# Antibody Recognition of a CBS-Domain Protein from *Patulibacter*

## The covered surface

The surface covered by the binder was a mixed one, with small nonpolar helix residues on one side and strands and loops rich in charged and polar groups on the other. It belonged to a CBS domain-containing protein from *Patulibacter*, and the chain studied may be one domain of it. The binder was an antibody Fv, a paired heavy-chain and light-chain variable domain. Structures and binding effects alike were computed, the latter from a structure prediction model's appraisal of each interface; nothing was measured, and whether any design truly binds is unknown.

Target sequence: MSTSFRQTLSETRARDVMHSPVVACDPATDLRDVAAAMAQHRIHAVIVDGISHDPPGDRLVWAVVSDLDLVRASVNVAAGTVAADVSATPVVCVDDTDDLVVVAAALAENDCTHAVVTDGVRPVGVISTLDIVAALVADDRIATA

Starting design: VH: QVQLVQSGGGVVQPGRSLKLSCLASGYTFTNDWMNWVKQRPGRGLEWIGRIHMLADVTHYNQDFKDRFTISRDKSKNTLYLQMNSLRPEDTAVYYCARQVGGGLSDWGQGTLVTVSS VL: DIQMTQSPSTLSASVGDRVTITCKASENVRSYLSWYQQKPGKAPKLLIYGASNLQTGVPSRFSGSGSGTDFTLTISSLQPDDFATYYCGQSFSRVLTFGQGTKVEVK

This is the structural model for those sequences.
Amino acid sequence: MSTSFRQTLSETRARDVMHSPVVACDPATDLRDVAAAMAQHRIHAVIVDGISHDPPGDRLVWAVVSDLDLVRASVNVAAGTVAADVSATPVVCVDDTDDLVVVAAALAENDCTHAVVTDGVRPVGVISTLDIVAALVADDRIATA
Amino acid sequence: QVQLVQSGGGVVQPGRSLKLSCLASGYTFTNDWMNWVKQRPGRGLEWIGRIHMLADVTHYNQDFKDRFTISRDKSKNTLYLQMNSLRPEDTAVYYCARQVGGGLSDWGQGTLVTVSS
Amino acid sequence: DIQMTQSPSTLSASVGDRVTITCKASENVRSYLSWYQQKPGKAPKLLIYGASNLQTGVPSRFSGSGSGTDFTLTISSLQPDDFATYYCGQSFSRVLTFGQGTKVEVK
């Protein structure tokens, strides 16, 4: 029974259940436009595309504005606030070829409900704990109803 | 910056075992795959397997799965390769490599293993 | 397993030449293709990831192209530092595989 859950998750990749494509914006996008995009697409996060001048490091840096980031900012938002001002490094990233065992471990270790899914280069989707649960239910080998 | 420092190699007789180590520094435990890669003298790169440092999920090249075991110790930030029943064709340089995003971005310096009678 | 076949196996070239190395996958690997450079006695070095993305610190004369099964590494103007062996590798599968290598040597 426990091996059935792990087997089901190990047979499914993040790309198979992720929500795609991502909604993205430039770092200079007005925060109100970010909020409008979230409301329009009914999403919890917007990707802030890479920075033209990366800090010292090996790869392009991108960031996330979450619905929580927007709520926090709404308490003290100043005129002219842009996506870059409220964005943060994503807590959890996974590759779209990773199986759901890997995704579940990453979410659980970080106490997160959502992960950004990448293609090894750029964000390509978002996956949630609910998507993992849905994958378990969809497998006829473990469903009882 | 990320540094991978390898140890544990040497000269051993056929049939013996050896455990290689790869110590990572310059980062804390992350959501990364760590890989082992073999290179025989004058030959190409041959992937052995990988372990996900967080999930403890392993994948193996079937040619190595029955004799080689990949493990890690999170408290020591160290990756291991246990090699059993060594053969002369296992004589090679062994690399550990960190997989971030789409490629093997950080490599250890390599560990020479020589199997001869 | 996904087999990776590089062409050519050996290539003689002069400084300033445009060098092209190809890599063919036995199955569709999307853009999960990387290129590595290796000099004698050294560990491989990542040049290109995601088929076409230049790793930080790699000179812009290196470029990668392709998707699916057919991939190309190009050096636009070969420099003395570029005489080395080059490998492609796919990471689409759970089992990673490398091409057999292409040695670029002095003509």
């Amino acid at each position: 029974m426990s091996t059935s859950f792990r087997q089901t998750l190990s047979e499914t990749r993040a790309r198979d259940v992720m929500h795609s494509p991502v909604v993205a914006c430039d770092p200079a996008t007005d925060l109100r436009d970010v909020a409008a995009a979230m409301a329009q697409h009914r999403i919890h996060a917007v990707i802030v595309d890479g920075i033209s001048h990366d800090p010292p490091g090996d790869r392009l840096v991108w960031a996330v504005v979450s619905d929580l980031d927007l709520v926090r900012a709404s308490v003290n938002v100043a005129a002219g606030t842009v996506a870059a001002d409220v964005s943060a490094t994503p807590v959890v990233c996974v590759d779209d070829t990773d199986d759901l065992v890997v995704v579940a471990a990453a979410l659980a270790e970080n106490d997160c409900t959502h992960a950004v899914v990448t293609d090894g280069v750029r964000p390509v989707g978002v996956i949630s704990t609910l998507d993992i649960v849905a994958a378990l239910v969809a497998d006829d080998r473990i469903a009882t109803a | 910056q990320v540094q991978l420092v390898q140890s544990g190699g040497g000269v051993v007789q056929p049939g013996r075992s050896l455990k290689l180590s790869c110590l990572a520094s310059g980062y804390t435990f992350t959501n990364d795959w760590m890989n082992w890669v073999k290179q025989r003298p004058g030959r190409g790169l041959e992937w052995i397997g990988r372990i996900h440092m967080l999930a403890d999920v392993t994948h193996y090249n079937q040619d190595f799965k029955d004799r080689f075991t990949i493990s890690r110790d999170k408290s020591k930030n160290t990756l291991y390769l246990q090699m059993n029943s060594l053969r002369p064709e296992d004589t090679a340089v062994y690399y550990c490599a960190r997989q971030v995003g789409g490629g093997l971005s950080d490599w250890g310096q390599g560990t020479l293993v020589t199997v001869s009678s | 397993d996904i087999q990776m076949t590089q062409s050519p196996s050996t290539l003689s070239a002069s400084v300033g030449d445009r060098v092209t190395i190809t890599c063919k996958a036995s199955e569709n690997v999307r853009s999960y293709l990387s290129w590595y450079q290796q000099k004698p006695g050294k560990a491989p070095k990542l040049l290109i990831y995601g088929a076409s993305n230049l790793q930080t610190g790699v000179p812009s004369r290196f470029s990668g192209s392709g998707s699916g099964t057919d991939f190309t590494l190009t050096i636009s103007s070969l420099q003395p530092d570029d005489f080395a062996t080059y490998y492609c590798g796919q990471s689409f599968s759970r089992v990673l595989t490398f091409g057999q290598g292409t040695k670029v040597e002095v003509k």

Residues were numbered sequentially along each chain. In the starting model, heavy-chain W33, H52, L54, A55 and V57 lay against the target's helical residues V101, V102, A105, A106 and E109. Heavy-chain N31 hydrogen-bonded to the backbone of C93, and W33 to D98. On the light chain, Y32 met D95, D96, T97 and D119, Y49 and N53 packed on V121, and T56 reached the loop at G57 and D58. The CDR-L3 residues F92 and R94 lay near R13, T97 and S10.

## The light-chain face and CDR-H2

The first candidate combined four light-chain swaps: Y49D, S91D, F92L and R94P. The bottom line on this set was much poorer predicted binding, so the starting design remained the parent. There, Y49 packed on V121, S91 grazed T97, F92 packed on T97 and made a backbone hydrogen bond to R13, and the R94 side chain bonded to the backbone of S10. The variant's modelled complex was too uncertain for its new contacts to be read. Proline cannot replace the side-chain hydrogen bond of R94, which may have contributed, but the four effects could not be separated.

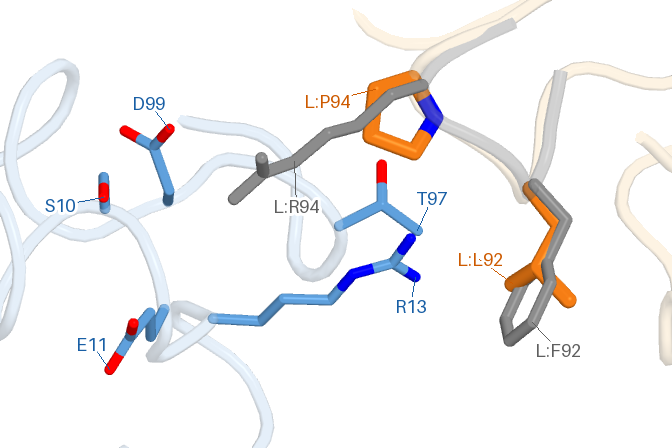
Close-up of light-chain F92L and R94P laid onto the earlier design's pose, with the old side chains gray, the new ones orange and target residues S10, E11, R13, T97 and D99 blue. Dashes in these pictures mark polar contacts in a single prediction; the text counts only contacts that most of the models share.

The next candidate carried one heavy-chain swap in CDR-H2, V57P. Its predicted binding to the target fell far below that of the parent, which was kept. V57 had packed on V101, whereas no dependable placement emerged for P57. Both residues are nonpolar, so lost greasiness was an unlikely cause; proline's rigid backbone probably suited this position badly.

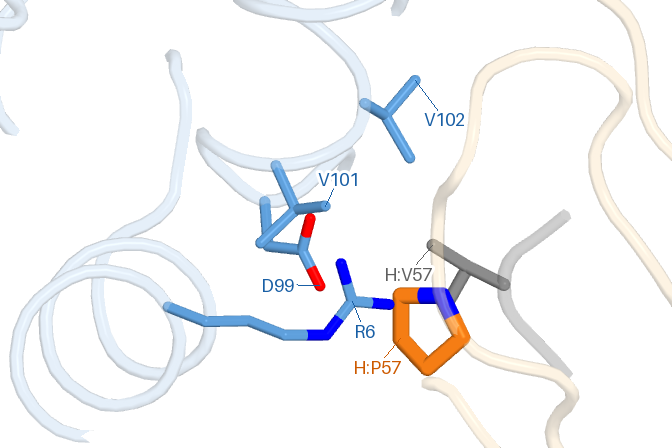
Close-up of heavy-chain V57P laid onto the earlier design's pose, with target residues R6, D99, V101 and V102.

## CDR-H3 and CDR-L3

Heavy-chain G103A followed, in CDR-H3. Introducing it into the binder was predicted to leave affinity for the target about the same, and the parent stayed in place. Neither G103 nor A103 held a steady contact with the target. Light-chain Y32 gained packing on D96, but this brought no clear predicted benefit. The small added methyl group probably mattered little at a position that did not touch the target.

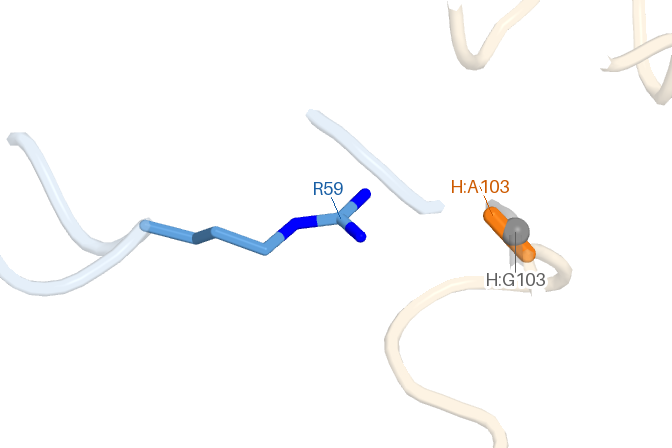
Close-up of heavy-chain G103A, with target residue R59.

Light-chain F92N then returned to CDR-L3. The variant was predicted to bind the target more avidly than the parent, and N92 was carried forward. The swap gave up the packing of F92 on T97 but kept the backbone hydrogen bond to R13. Elsewhere, heavy-chain H59 gained a hydrogen bond to D99, and light-chain Y32 gained packing on D96. A plausible reading is that a smaller, polar side chain suited this polar edge better than a large aromatic one.

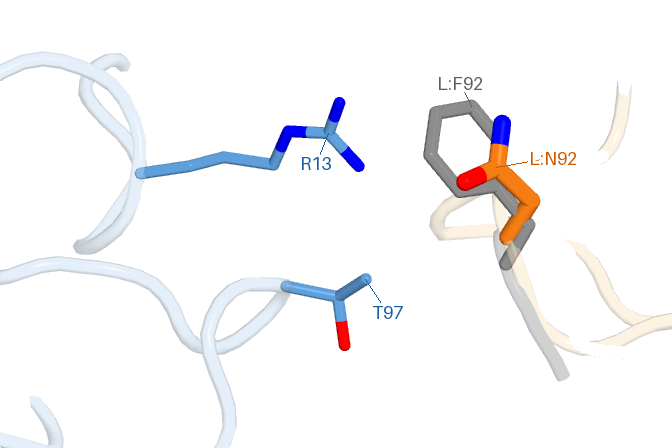
Close-up of light-chain F92N, with target residues R13 and T97.

## CDR-L1 and its surroundings

From this new parent, one candidate combined heavy-chain A55V with light-chain R30E, Y32H and R94D. For this variant, predicted target affinity relative to the parent was much lower, and the swaps were dropped. In the parent, A55 packed on V102 and made a backbone hydrogen bond to R6. R30 formed a salt bridge with D96 despite lying close to R15, Y32 bonded to D95 and D96, and R94 paired with D99 while holding the backbone of S10. The replacements could not be placed reliably. Reversing the charge of R30 and R94 would have set negative groups near D96 and D99, a likely penalty, though no single swap could be blamed.

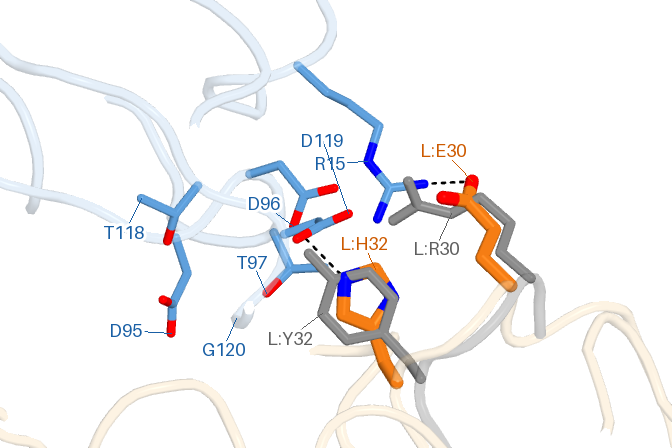
Close-up of light-chain Y32H and R30E, with target residues R15, D95, D96, T97, T118, D119 and G120.

## CDR-H3 against the target loops

Heavy-chain G101R was tried next. The bottom line on G101R was essentially unaffected predicted binding, and G101 was retained in the parent. The glycine had only brushed D95 and G120; the arginine packed on G120, while light-chain Y49 lost its packing on V121. That gain and that loss may have offset each other.

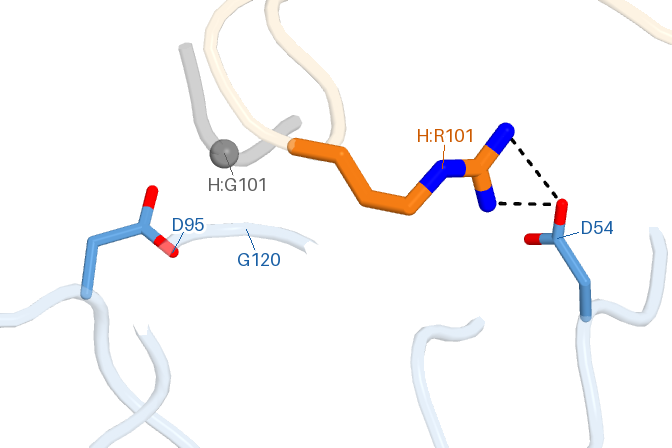
Close-up of heavy-chain G101R, with target residues D54, D95 and G120.

At the neighbouring position, heavy-chain V100A was examined alone. The V100A variant's predicted binding to the target paralleled that of the parent, which did not change. V100 had made only slight contact with R59, and A100 made no steady contact. Trimming a side chain that contributed so little would be expected to cost little.

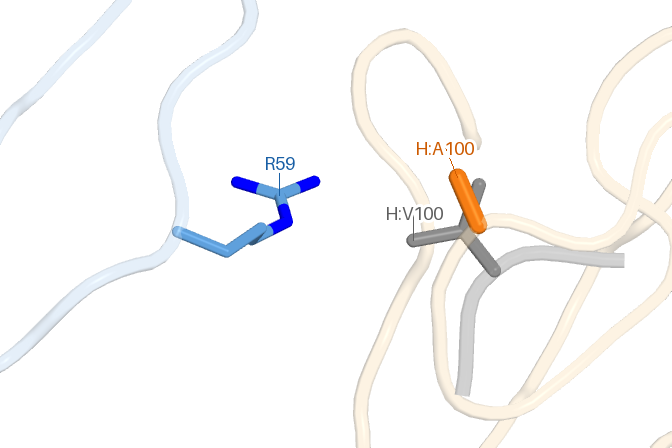
Close-up of heavy-chain V100A, with target residue R59.

A further candidate joined heavy-chain T28S, V100A and G101R to light-chain N92D. Introducing these four swaps into the binder was predicted to raise its affinity for the target, and the combination became the parent. R101 now packed on D58 and G120, formed a salt bridge with D58 and hydrogen-bonded to the backbone of R59. D92 kept the backbone hydrogen bond to R13 and added a salt bridge with R15. A100 only skimmed D58, and S28, like T28, had no steady contact. The new pairings of opposite charge offered a reasonable explanation, but the gain belonged to the set: V100A and G101R had each been neutral alone, and N92D was not isolated.

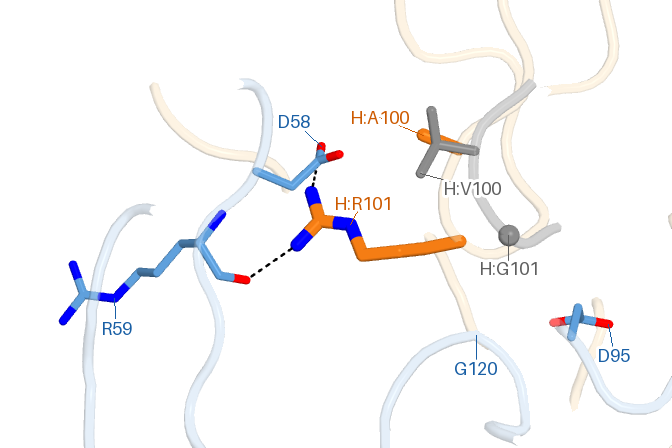
Close-up of heavy-chain G101R and V100A, with target residues D58, R59, D95 and G120.

Heavy-chain R101Y tested the new arginine. The variant was predicted to bind the target less avidly than the parent, and R101 was kept. Y101 packed on R59, L60 and G120, but the salt bridge with D58 and the hydrogen bond to the backbone of R59 were gone. Light-chain Y49 also lost its packing on V121. Tyrosine offers no positive charge to D58, which probably outweighed its added aromatic surface.

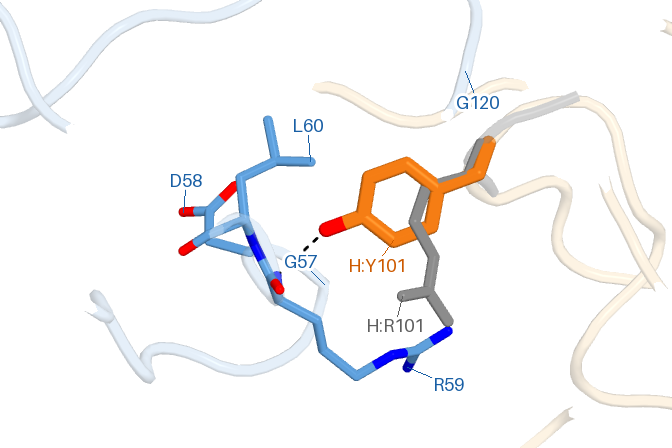
Close-up of heavy-chain R101Y, with target residues G57, D58, R59, L60 and G120.

## CDR-L1 and CDR-H2 revisited

Light-chain Y32N isolated the central CDR-L1 position. For Y32N, predicted target affinity relative to the parent was lower, and Y32 remained. The tyrosine had hydrogen-bonded to D95 and D96 and packed on D95, D96, T97 and D119; the asparagine only grazed T97. Packing was also lost between heavy-chain L54 and A106, and between light-chain N53 and V121. Asparagine is polar but lacks the size and aromatic ring of tyrosine, which probably explained the deficit.

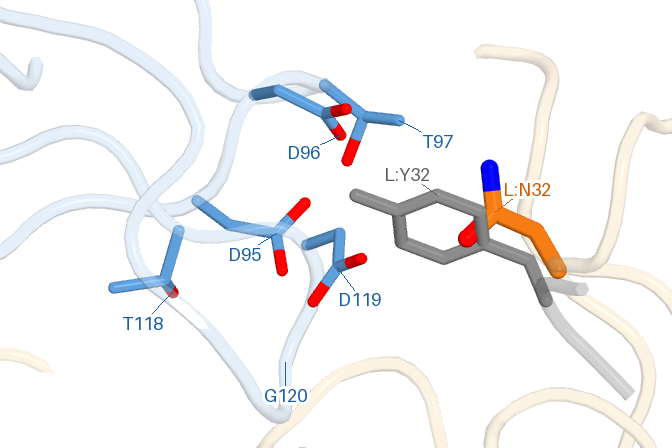
Close-up of light-chain Y32N, with target residues D95, D96, T97, T118, D119 and G120.

Heavy-chain V57I revisited CDR-H2. The bottom line on V57I was little change in predicted binding, and V57 stayed in the parent. Isoleucine kept the packing on V101 and extended it to S10 and D99, but heavy-chain R101 lost both its packing on D58 and its salt bridge there. The wider nonpolar contact may have compensated for the lost charge pairing.

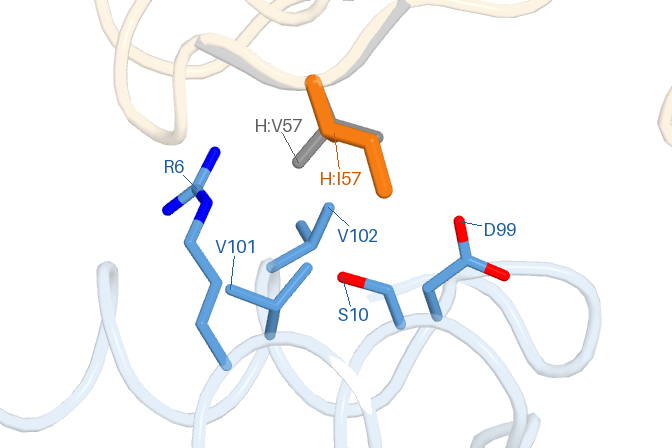
Close-up of heavy-chain V57I, with target residues R6, S10, D99, V101 and V102.

Another candidate combined heavy-chain D56K, V57L and R101K with light-chain Y32F. The variant's predicted binding to the target fell far short of the parent, and none of the four was adopted. The parent had a backbone hydrogen bond from D56 to R6, V57 packed on V101, R101 engaged D58, R59 and G120, and Y32 sat among the acidic residues. The modelled variant gave no trustworthy view of the replacements. Phenylalanine lacks the hydroxyl group of tyrosine and could not have restored its side-chain hydrogen bonds, one possible contributor among four untested shares.

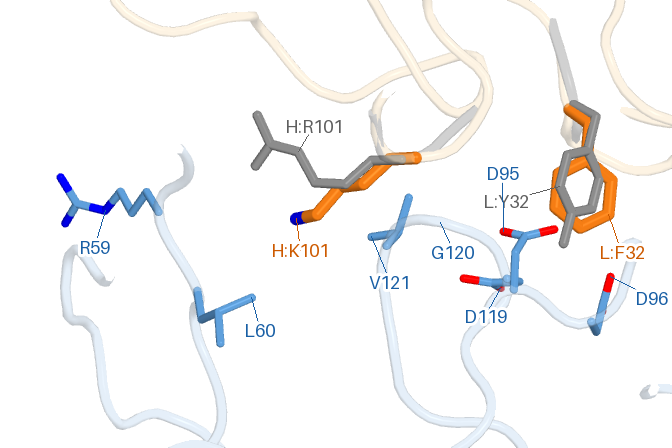
Close-up of light-chain Y32F and heavy-chain R101K laid onto the earlier design's pose, with target residues R59, L60, D95, D96, D119, G120 and V121.

## The CDR-L3 and CDR-L2 edges

Light-chain S93R placed a larger, charged residue in CDR-L3. Introducing S93R into the binder was predicted to lower its affinity for the target, so S93 was kept. Both residues made only slight contact with R13. Elsewhere, heavy-chain R101 lost its packing on D58 and its salt bridge there, and light-chain Y49 lost its packing on V121. Another positive charge near R13 was probably unwelcome.

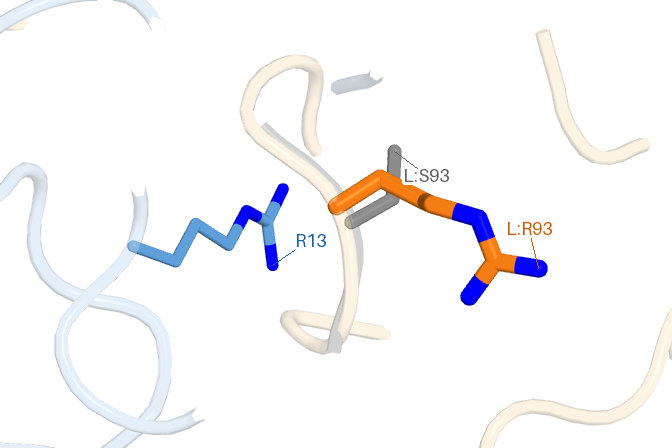
Close-up of light-chain S93R, with target residue R13.

Light-chain N53F addressed CDR-L2. The variant was predicted to bind the target about as well as the parent, and N53 was retained. Both asparagine and phenylalanine packed on V121, so the larger aromatic group appeared to add no decisive contact.

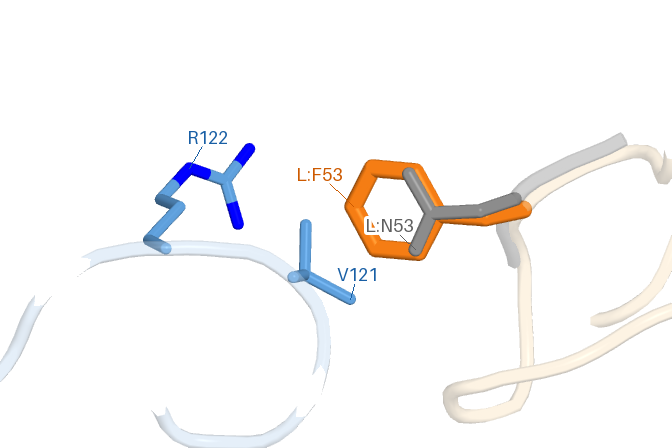
Close-up of light-chain N53F, with target residues V121 and R122.

## What the target favoured in a binder

The overall best design was the parent carrying heavy-chain S28, A100 and R101 with light-chain D92. It was predicted to bind far better than the starting design.

Final design: VH: QVQLVQSGGGVVQPGRSLKLSCLASGYSFTNDWMNWVKQRPGRGLEWIGRIHMLADVTHYNQDFKDRFTISRDKSKNTLYLQMNSLRPEDTAVYYCARQARGGLSDWGQGTLVTVSS VL: DIQMTQSPSTLSASVGDRVTITCKASENVRSYLSWYQQKPGKAPKLLIYGASNLQTGVPSRFSGSGSGTDFTLTISSLQPDDFATYYCGQSDSRVLTFGQGTKVEVK

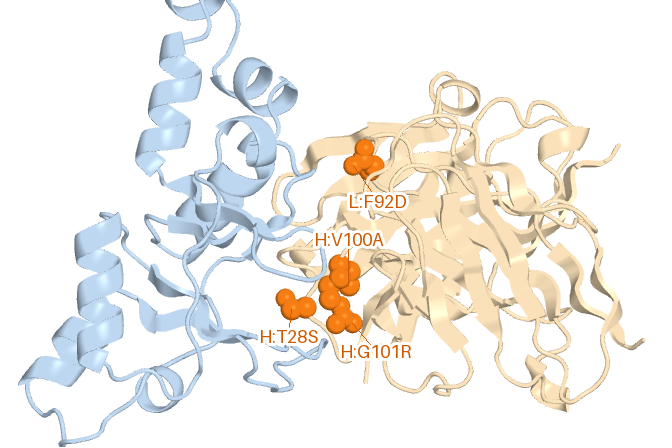
The whole final complex, with the target pale blue, the binder pale orange and the side chains that differ from the starting design shown as orange spheres.

The predictions favoured a nonpolar heavy-chain CDR-H2 against the target's helical patch. At position 57, valine and isoleucine were about equally acceptable, whereas proline was strongly disfavoured; leucine was seen only in a failed combination and remained unresolved. Light-chain position 32 favoured tyrosine, which combined aromatic packing with hydrogen bonding beside D95 and D96. Asparagine was predicted to be worse there, while histidine and phenylalanine were never tested alone.

Charge placement mattered along the loops. Light-chain R30 and R94 paired with D96 and D99, and the predictions gave reason for caution about reversing them, although that evidence came from a combined candidate. At light-chain position 92, asparagine was favoured over phenylalanine, and aspartate near R15 belonged to the best combination. Extra positive charge at position 93, beside R13, was best avoided. Heavy-chain R101 was favoured over tyrosine in the final context, but arginine had been neutral when first introduced, and its salt bridge with D58 could vanish without a predicted loss, as V57I showed. Heavy-chain positions 100 and 103 and light-chain position 53 tolerated the single swaps tried, and so appeared to offer less leverage than the aromatic and charged positions.